# Substitutions in a minibinder against a Rhodococcus DUF4254 domain-containing protein

Target sequence: MHESTLTVHLRAVLQLTQTQIQILAARRERTADPVRLREIADDLEHALGYRDALEQALQDGGAPAERPSARASRLSRCVEQIATSGDGRRVAVLERVLHEQLVDRTRALARLTAAGDHRPVHYWARRYLAHCRSLGEPQPAGGDEPWSVRSR

Starting binder: MSEEEEEEEEENKELNEKYLKILKKAHKELSSWYNKLEAEGKPENLSDLIDLKQVIIVLKKTIEAFERMAQ

All structures and binding changes described here are computed predictions, not measurements.

## N16R and L23N

Problem: Are N16R and L23N likely to harm binding?

Solution: Yes, they are likely very harmful. In the starting binder's first helix, Asn16 hydrogen-bonds to target Arg90 and Leu23 rests against target Ile82. The mutant has no reliable pose, but putting arginine beside arginine and a polar amide against a hydrocarbon could each be costly. The starting binder remains the working design.

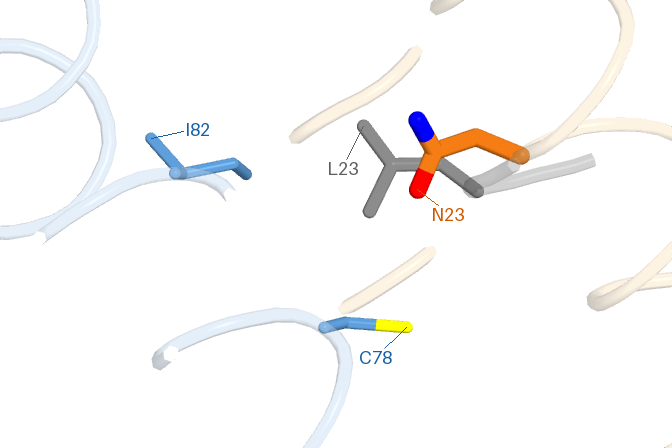
L23N, overlaid on the earlier pose near target Cys78 and Ile82, with the old side chain gray, the new one orange and target residues blue. Throughout, dashed lines are the polar contacts of just the one model drawn; the text goes by what most predictions agree on, which may be fewer bonds.

## L23K and A65T

Problem: Are L23K and A65T likely to make the binder stickier?

Solution: No, likely far less sticky, so neither is kept. Binder Ala65, in the second helix, only grazes target Val93, while Leu23 gives up a nonpolar side chain next to target Ile82. Burying lysine's charge is a plausible cause, though the mutant's placement is too uncertain to tell.

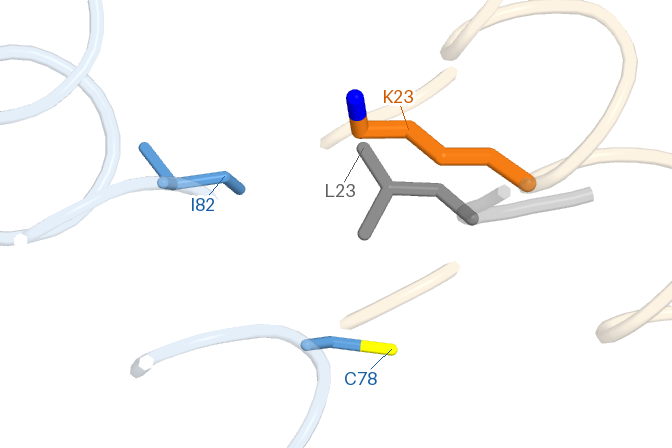
L23K, overlaid on the earlier pose near target Cys78 and Ile82.

## Y19H and M69P

Problem: Is there any binding penalty from Y19H and M69P?

Solution: Yes, a penalty is predicted, and the pair is dropped. Binder Tyr19 lies against target Ile82, Ser85 and Arg90, and binder Met69 against target Arg89 and Arg90. Histidine offers less nonpolar surface and proline can disrupt a helix, but without a dependable pose these remain guesses.

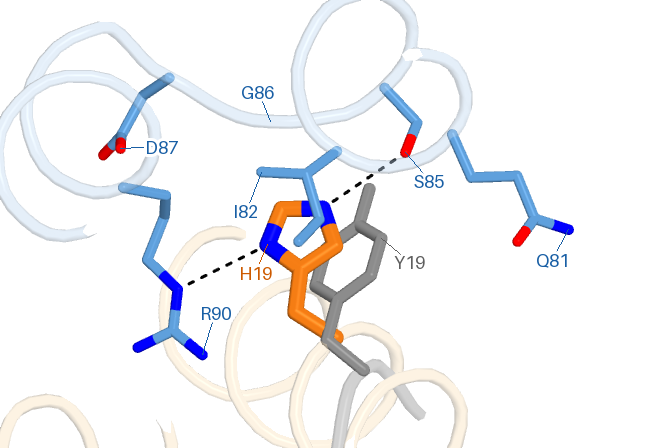
Y19H near target Ile82, Ser85 and Arg90.

## I22P and A65K

Problem: Does the mutant with I22P and A65K bind more tightly than the working design?

Solution: No, predicted binding is weaker, and the working design stands. Binder Ile22 meets target Gln81 from within the first helix, where proline would remove a backbone hydrogen bond. Lysine at binder position 65 may also bring charge near target Val93. How this mutant docks is unresolved.

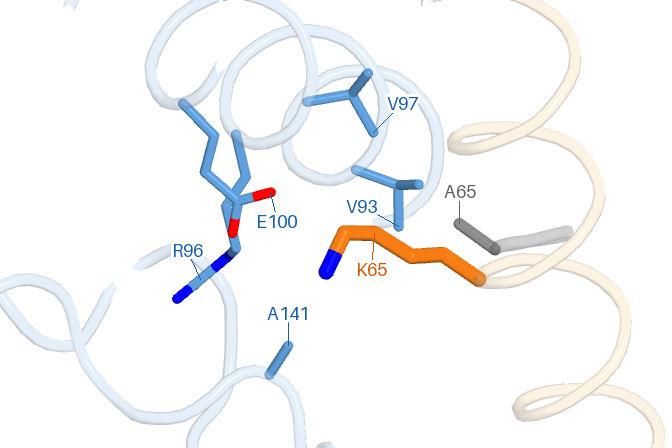
A65K near target Val93, Arg96 and Val97.

## I22W and F66N

Problem: Do I22W and F66N make the complex less stable?

Solution: Yes, it is predicted to be much less stable, so both are discarded. Binder Phe66 covers target Ile82, Arg90 and Val93, a job that suits small, polar asparagine poorly. Tryptophan at binder position 22 might also crowd target Gln81. No trustworthy pose emerges to check either idea.

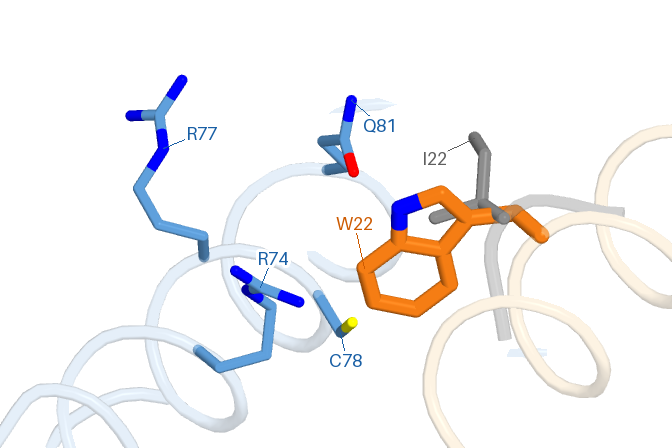
I22W, overlaid on the earlier pose near target Cys78 and Gln81.

## D51V

Problem: Is D51V likely to harm binding?

Solution: No, it is likely beneficial, and it enters the working design. Binder Asp51, in the second helix, forms a salt bridge with target Arg71, whereas valine nestles against target Arg11 and Gln15. The gain comes even though binder Ser47 also loses its hydrogen bond to target Arg11. Burying valine against the carbon stems of polar side chains probably costs less than stripping water from aspartate, and binder Asp48 still pairs with target Arg71.

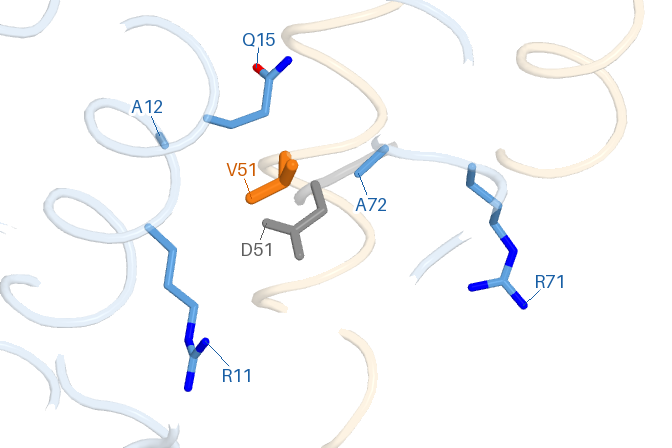
D51V among target Arg11, Gln15 and Arg71.

## L23M and W33S

Problem: Are L23M and W33S likely to make the binder stickier?

Solution: No, stickiness is likely about unchanged, and neither is adopted. Binder Leu23 now touches target Cys78 and Ile82, and methionine keeps the Ile82 contact. Serine at binder position 33 still reaches target Arg71, as tryptophan does. Unless the effects cancel, position 23 accepts another nonpolar chain and position 33 can spare its ring.

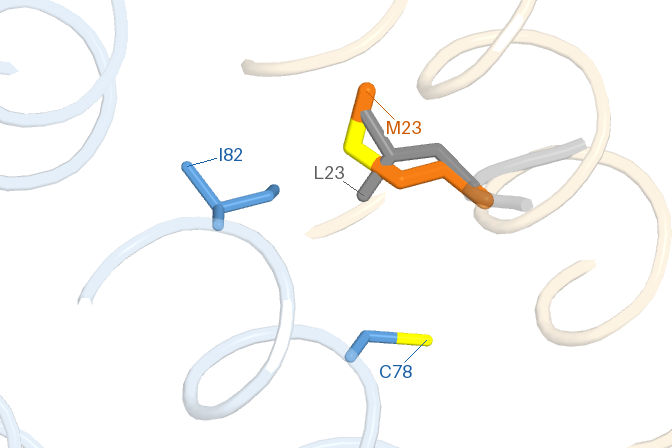
L23M beside target Cys78 and Ile82.

## L46Y and T62L

Problem: Is there any binding penalty from L46Y and T62L?

Solution: None, the prediction is a bonus, and both join the working design. In the binder's second helix, Leu46 has no lasting contact, but tyrosine reaches target Val8. Binder Thr62 only brushes target Leu94 and Val97, while leucine settles against both. Each adds nonpolar contact that could explain the gain, so neither gets sole credit.

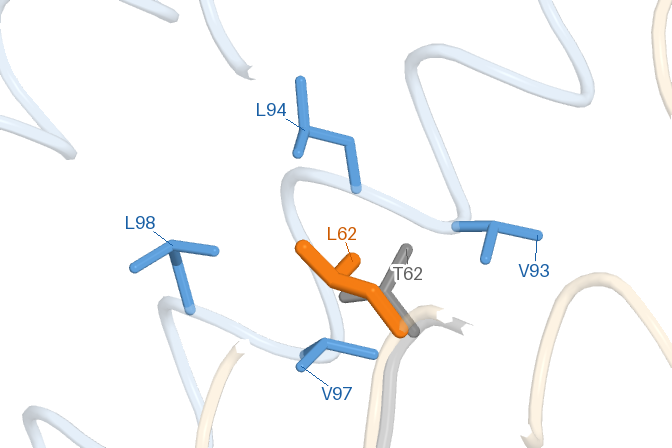
T62L facing target Val93, Leu94, Val97 and Leu98.

## Y19L and D48E

Problem: Does the mutant with Y19L and D48E bind more tightly than the working design?

Solution: Yes, it is predicted to bind more tightly, and both carry forward. Binder Tyr19 hydrogen-bonds to target Ser85 and Gly86; leucine gives up those bonds, keeps target Ile82 and adds Gln81. The longer binder Glu48 retains the salt bridge to target Arg71 and also lies along that side chain. Binder Leu59 gains contact with target Cys78 too. Better overall fit may outweigh the lost hydrogen bonds.

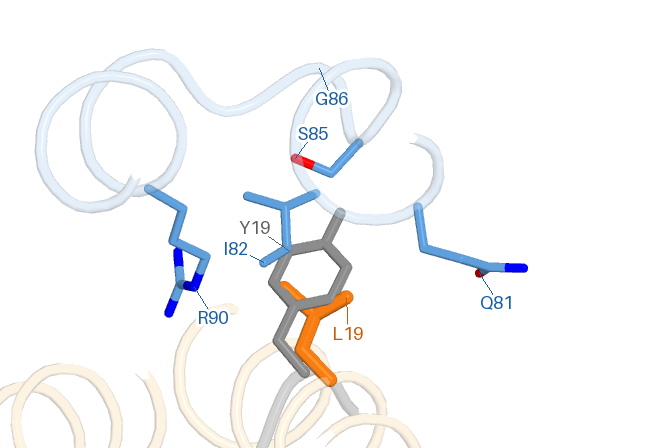
Y19L near target Gln81, Ile82, Ser85 and Gly86.

## N12Q and R68W

Problem: Do N12Q and R68W make the complex less stable?

Solution: No, computed stability is about the same, and the working design stays. Like asparagine, glutamine at binder position 12 hydrogen-bonds to target Arg90, although a backbone bond is lost. Neither arginine nor tryptophan at binder position 68 engages the target consistently, which fits the lack of change.

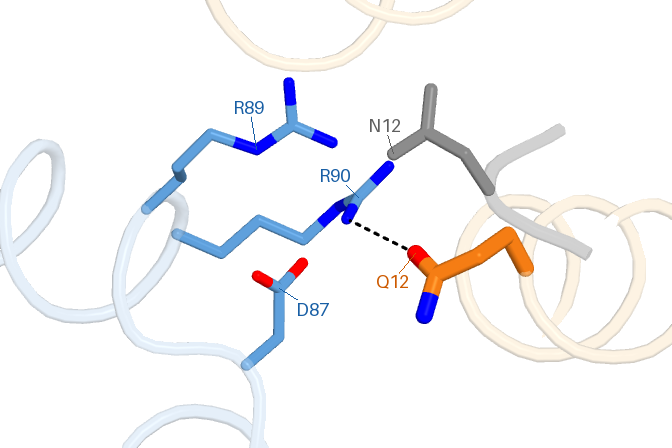
N12Q near target Asp87, Arg89 and Arg90.

## S47Q and E48D

Problem: Are S47Q and E48D likely to harm binding?

Solution: Yes, likely severely, so both are rejected. Binder Ser47 hydrogen-bonds to target Glu3, whereas glutamine leans on Glu3 and bonds to target Arg11. Shortening binder Glu48 to aspartate loses its hold on target Arg71, salt bridge included. That loss is a plausible cause, but aspartate makes this bridge in earlier designs, so the bulkier neighbor may share responsibility.

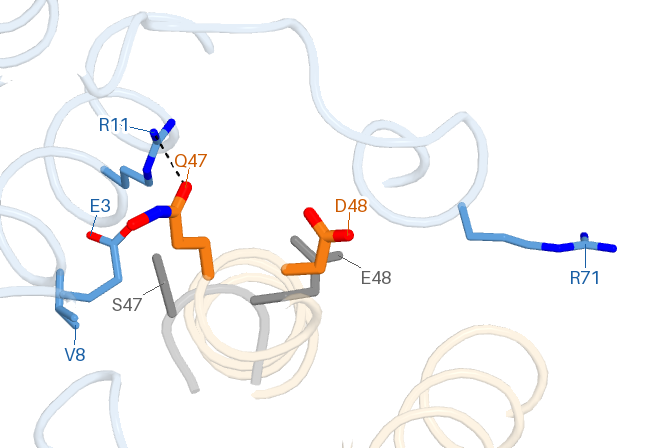
S47Q and E48D with target Glu3, Val8, Arg11 and Arg71.

## V55I and L62F

Problem: Are V55I and L62F likely to make the binder stickier?

Solution: No, likely less sticky, and neither is kept. Isoleucine at binder position 55 retains target Leu75 but trades Gln15 for Ala72. Phenylalanine at binder position 62 retains target Leu94 and Val97 but trades Val93 for Leu75. Binder Leu19, Glu48 and Val51 each lose a contact, suggesting that the added bulk shifts the helices.

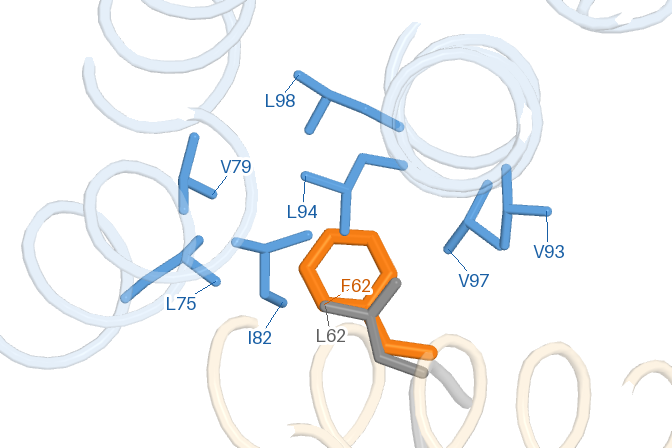
L62F among target Leu75, Val93, Leu94 and Val97.

## S47P and R68E

Problem: Is there any binding penalty from S47P and R68E?

Solution: Yes, a modelled penalty, so the pair is left behind. Proline at binder position 47 touches target His2, Glu3 and Val8 but cannot make serine's hydrogen bond to Glu3. Nearby binder Pro43, Tyr46 and Glu48 all lose packing. Since binder position 68 has no persistent contact either way, a disturbance around the proline seems the likelier explanation.

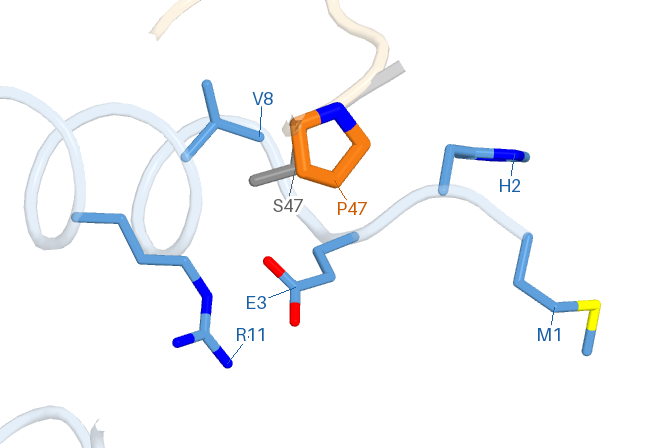
S47P near target His2, Glu3 and Val8.

## L23R and L30I

Problem: Does the mutant with L23R and L30I bind more tightly than the working design?

Solution: No, predicted binding is far weaker, and both are dropped. Binder Leu23 sits against target Cys78, and binder Leu30 against target Arg71 and Arg74. The mutant cannot be placed reliably. Still, asparagine, lysine and arginine at position 23 all accompany large losses while methionine does not, suggesting a need for a nonpolar residue.

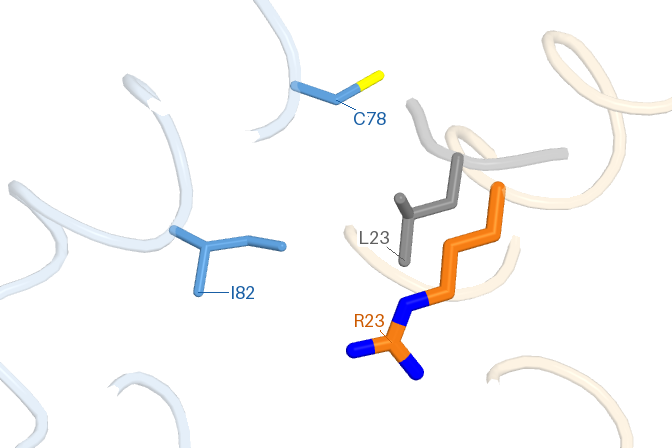
L23R, overlaid on the earlier pose near target Cys78 and Ile82.

## I57V and L59A

Problem: Do I57V and L59A make the complex less stable?

Solution: Yes, it is expected to be much less stable, so the working design is unchanged. Binder position 57 only skims target Gln101 with either side chain. Alanine at binder position 59, however, loses leucine's contact with target Cys78 and scarcely reaches target Leu75. The resulting gap may account for much of the loss.

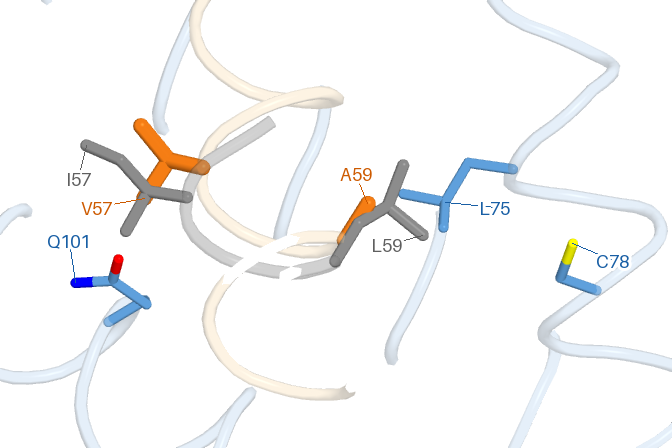
L59A and I57V with target Leu75, Cys78 and Gln101.

## N12D and I50A

Problem: Are N12D and I50A likely to harm binding?

Solution: No, they are likely beneficial, and both enter the working design. Aspartate at binder position 12 replaces hydrogen bonds to target Arg90 with a salt bridge, despite the nearby negative charge of target Asp87. Alanine at binder position 50 gives up most of isoleucine's contact with target Val8, while binder Gln54 and Lys61 gain hydrogen bonds to target Gln101. Charge pairing, a resettled second helix or both could be responsible.

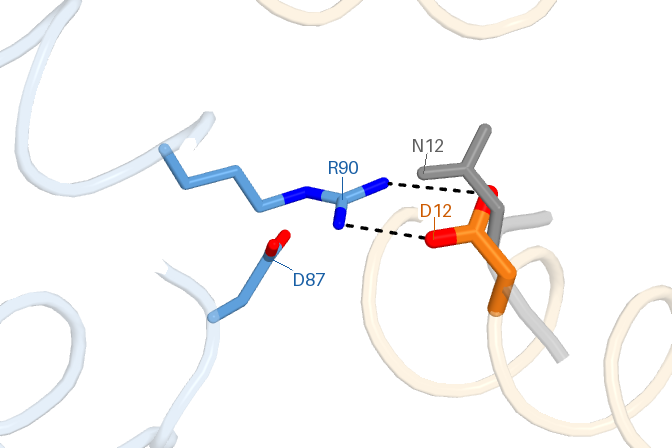
N12D beside target Asp87 and Arg90.

## W33Q and M69E

Problem: Are W33Q and M69E likely to make the binder stickier?

Solution: No, likely less sticky, so neither carries forward. Glutamine at binder position 33 loses tryptophan's contact with target Arg71. Glutamate at binder position 69 gains a salt bridge to target Arg89 but gives up methionine's packing against Arg89 and Arg90. Serine at position 33 appears tolerable in an earlier design, so losing methionine may matter more.

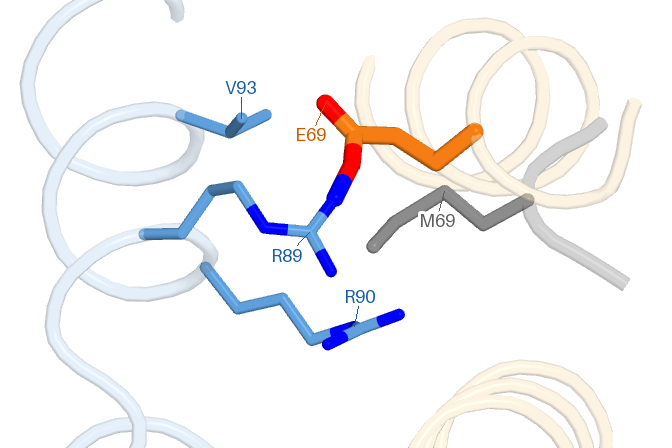
M69E near target Arg89, Arg90 and Val93.

## V55S

Problem: Is there any binding penalty from V55S?

Solution: None is predicted, and no bonus either, so valine stays. Binder Val55 fits between target Gln15 and Leu75. Serine keeps the Leu75 contact and hydrogen-bonds to Gln15, which may offset its smaller nonpolar surface at this partly polar site.

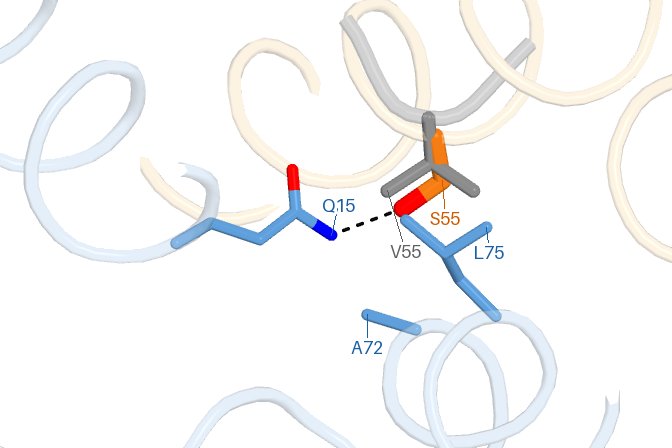
V55S with target Gln15, Ala72 and Leu75.

## L52Q and L59H

Problem: Does the mutant with L52Q and L59H bind more tightly than the working design?

Solution: No, computed binding is weaker, and both are set aside. Glutamine at binder position 52 preserves leucine's contact with target Arg71. Histidine at binder position 59 meets target Leu75 instead of Cys78, and binder Leu30 loses target Arg74. As with alanine, replacing Leu59 may spoil a nonpolar fit, though the partner substitution could contribute.

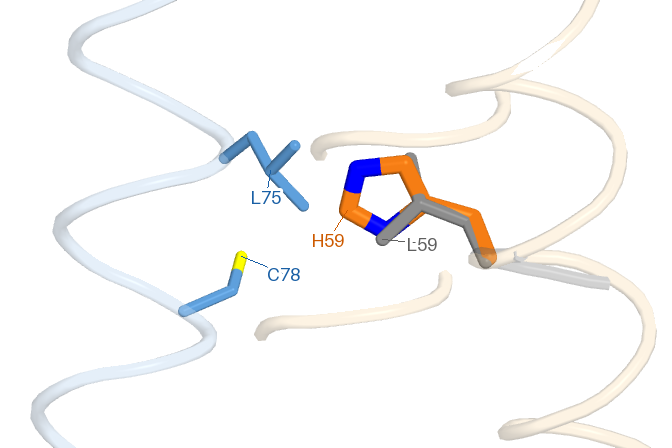
L59H near target Leu75 and Cys78.

## What this target wants from a binder

The best design carries N12D, Y19L, L46Y, D48E, I50A, D51V and T62L. It has a confidently modelled interface and is predicted to bind far better than the starting binder.

Final binder: MSEEEEEEEEEDKELNEKLLKILKKAHKELSSWYNKLEAEGKPENYSELAVLKQVIIVLKKLIEAFERMAQ

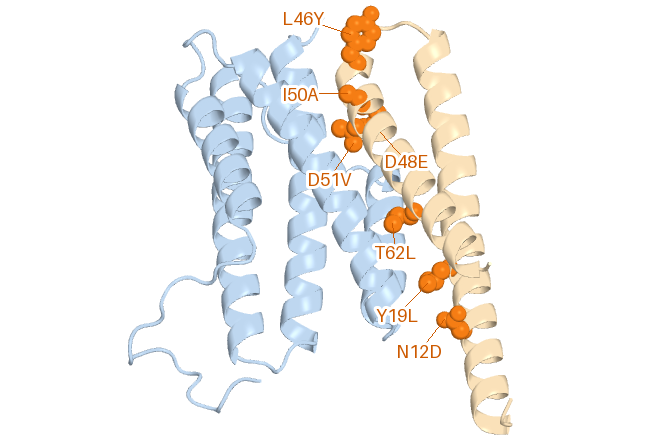
The final complex, with the target pale blue, the binder pale orange and side chains that differ from the start as orange spheres.

The predictions favor a nonpolar center. Binder Leu19, Leu23 and Leu59 cover the target's Cys78 and Ile82 patch, while Leu62 and Phe66 cover target Val93, Leu94 and Val97. Binder Val51, against target Arg11 and Gln15, is the only gain traced to a single substitution, and Met69 likewise suggests that packing along an arginine can be worth more than a salt bridge.

Around that center, they favor acids at binder positions 12 and 48, paired with target Arg90 and Arg71, and hydrogen-bonding side chains at 16, 47, 54 and 61, facing target Arg90, Glu3 and Gln101. Tyr46 and Ala50 arrive in favorable pairs, though their own contributions are unclear. Binder position 55 accepts valine or serine.

The predictions argue against polar or charged residues at binder positions 23 and 66, shrinking Leu59 or making it polar, enlarging 55 and 62 together, and introducing helical prolines. Each of these warnings rests on paired substitutions, so it is an inference about the individual positions.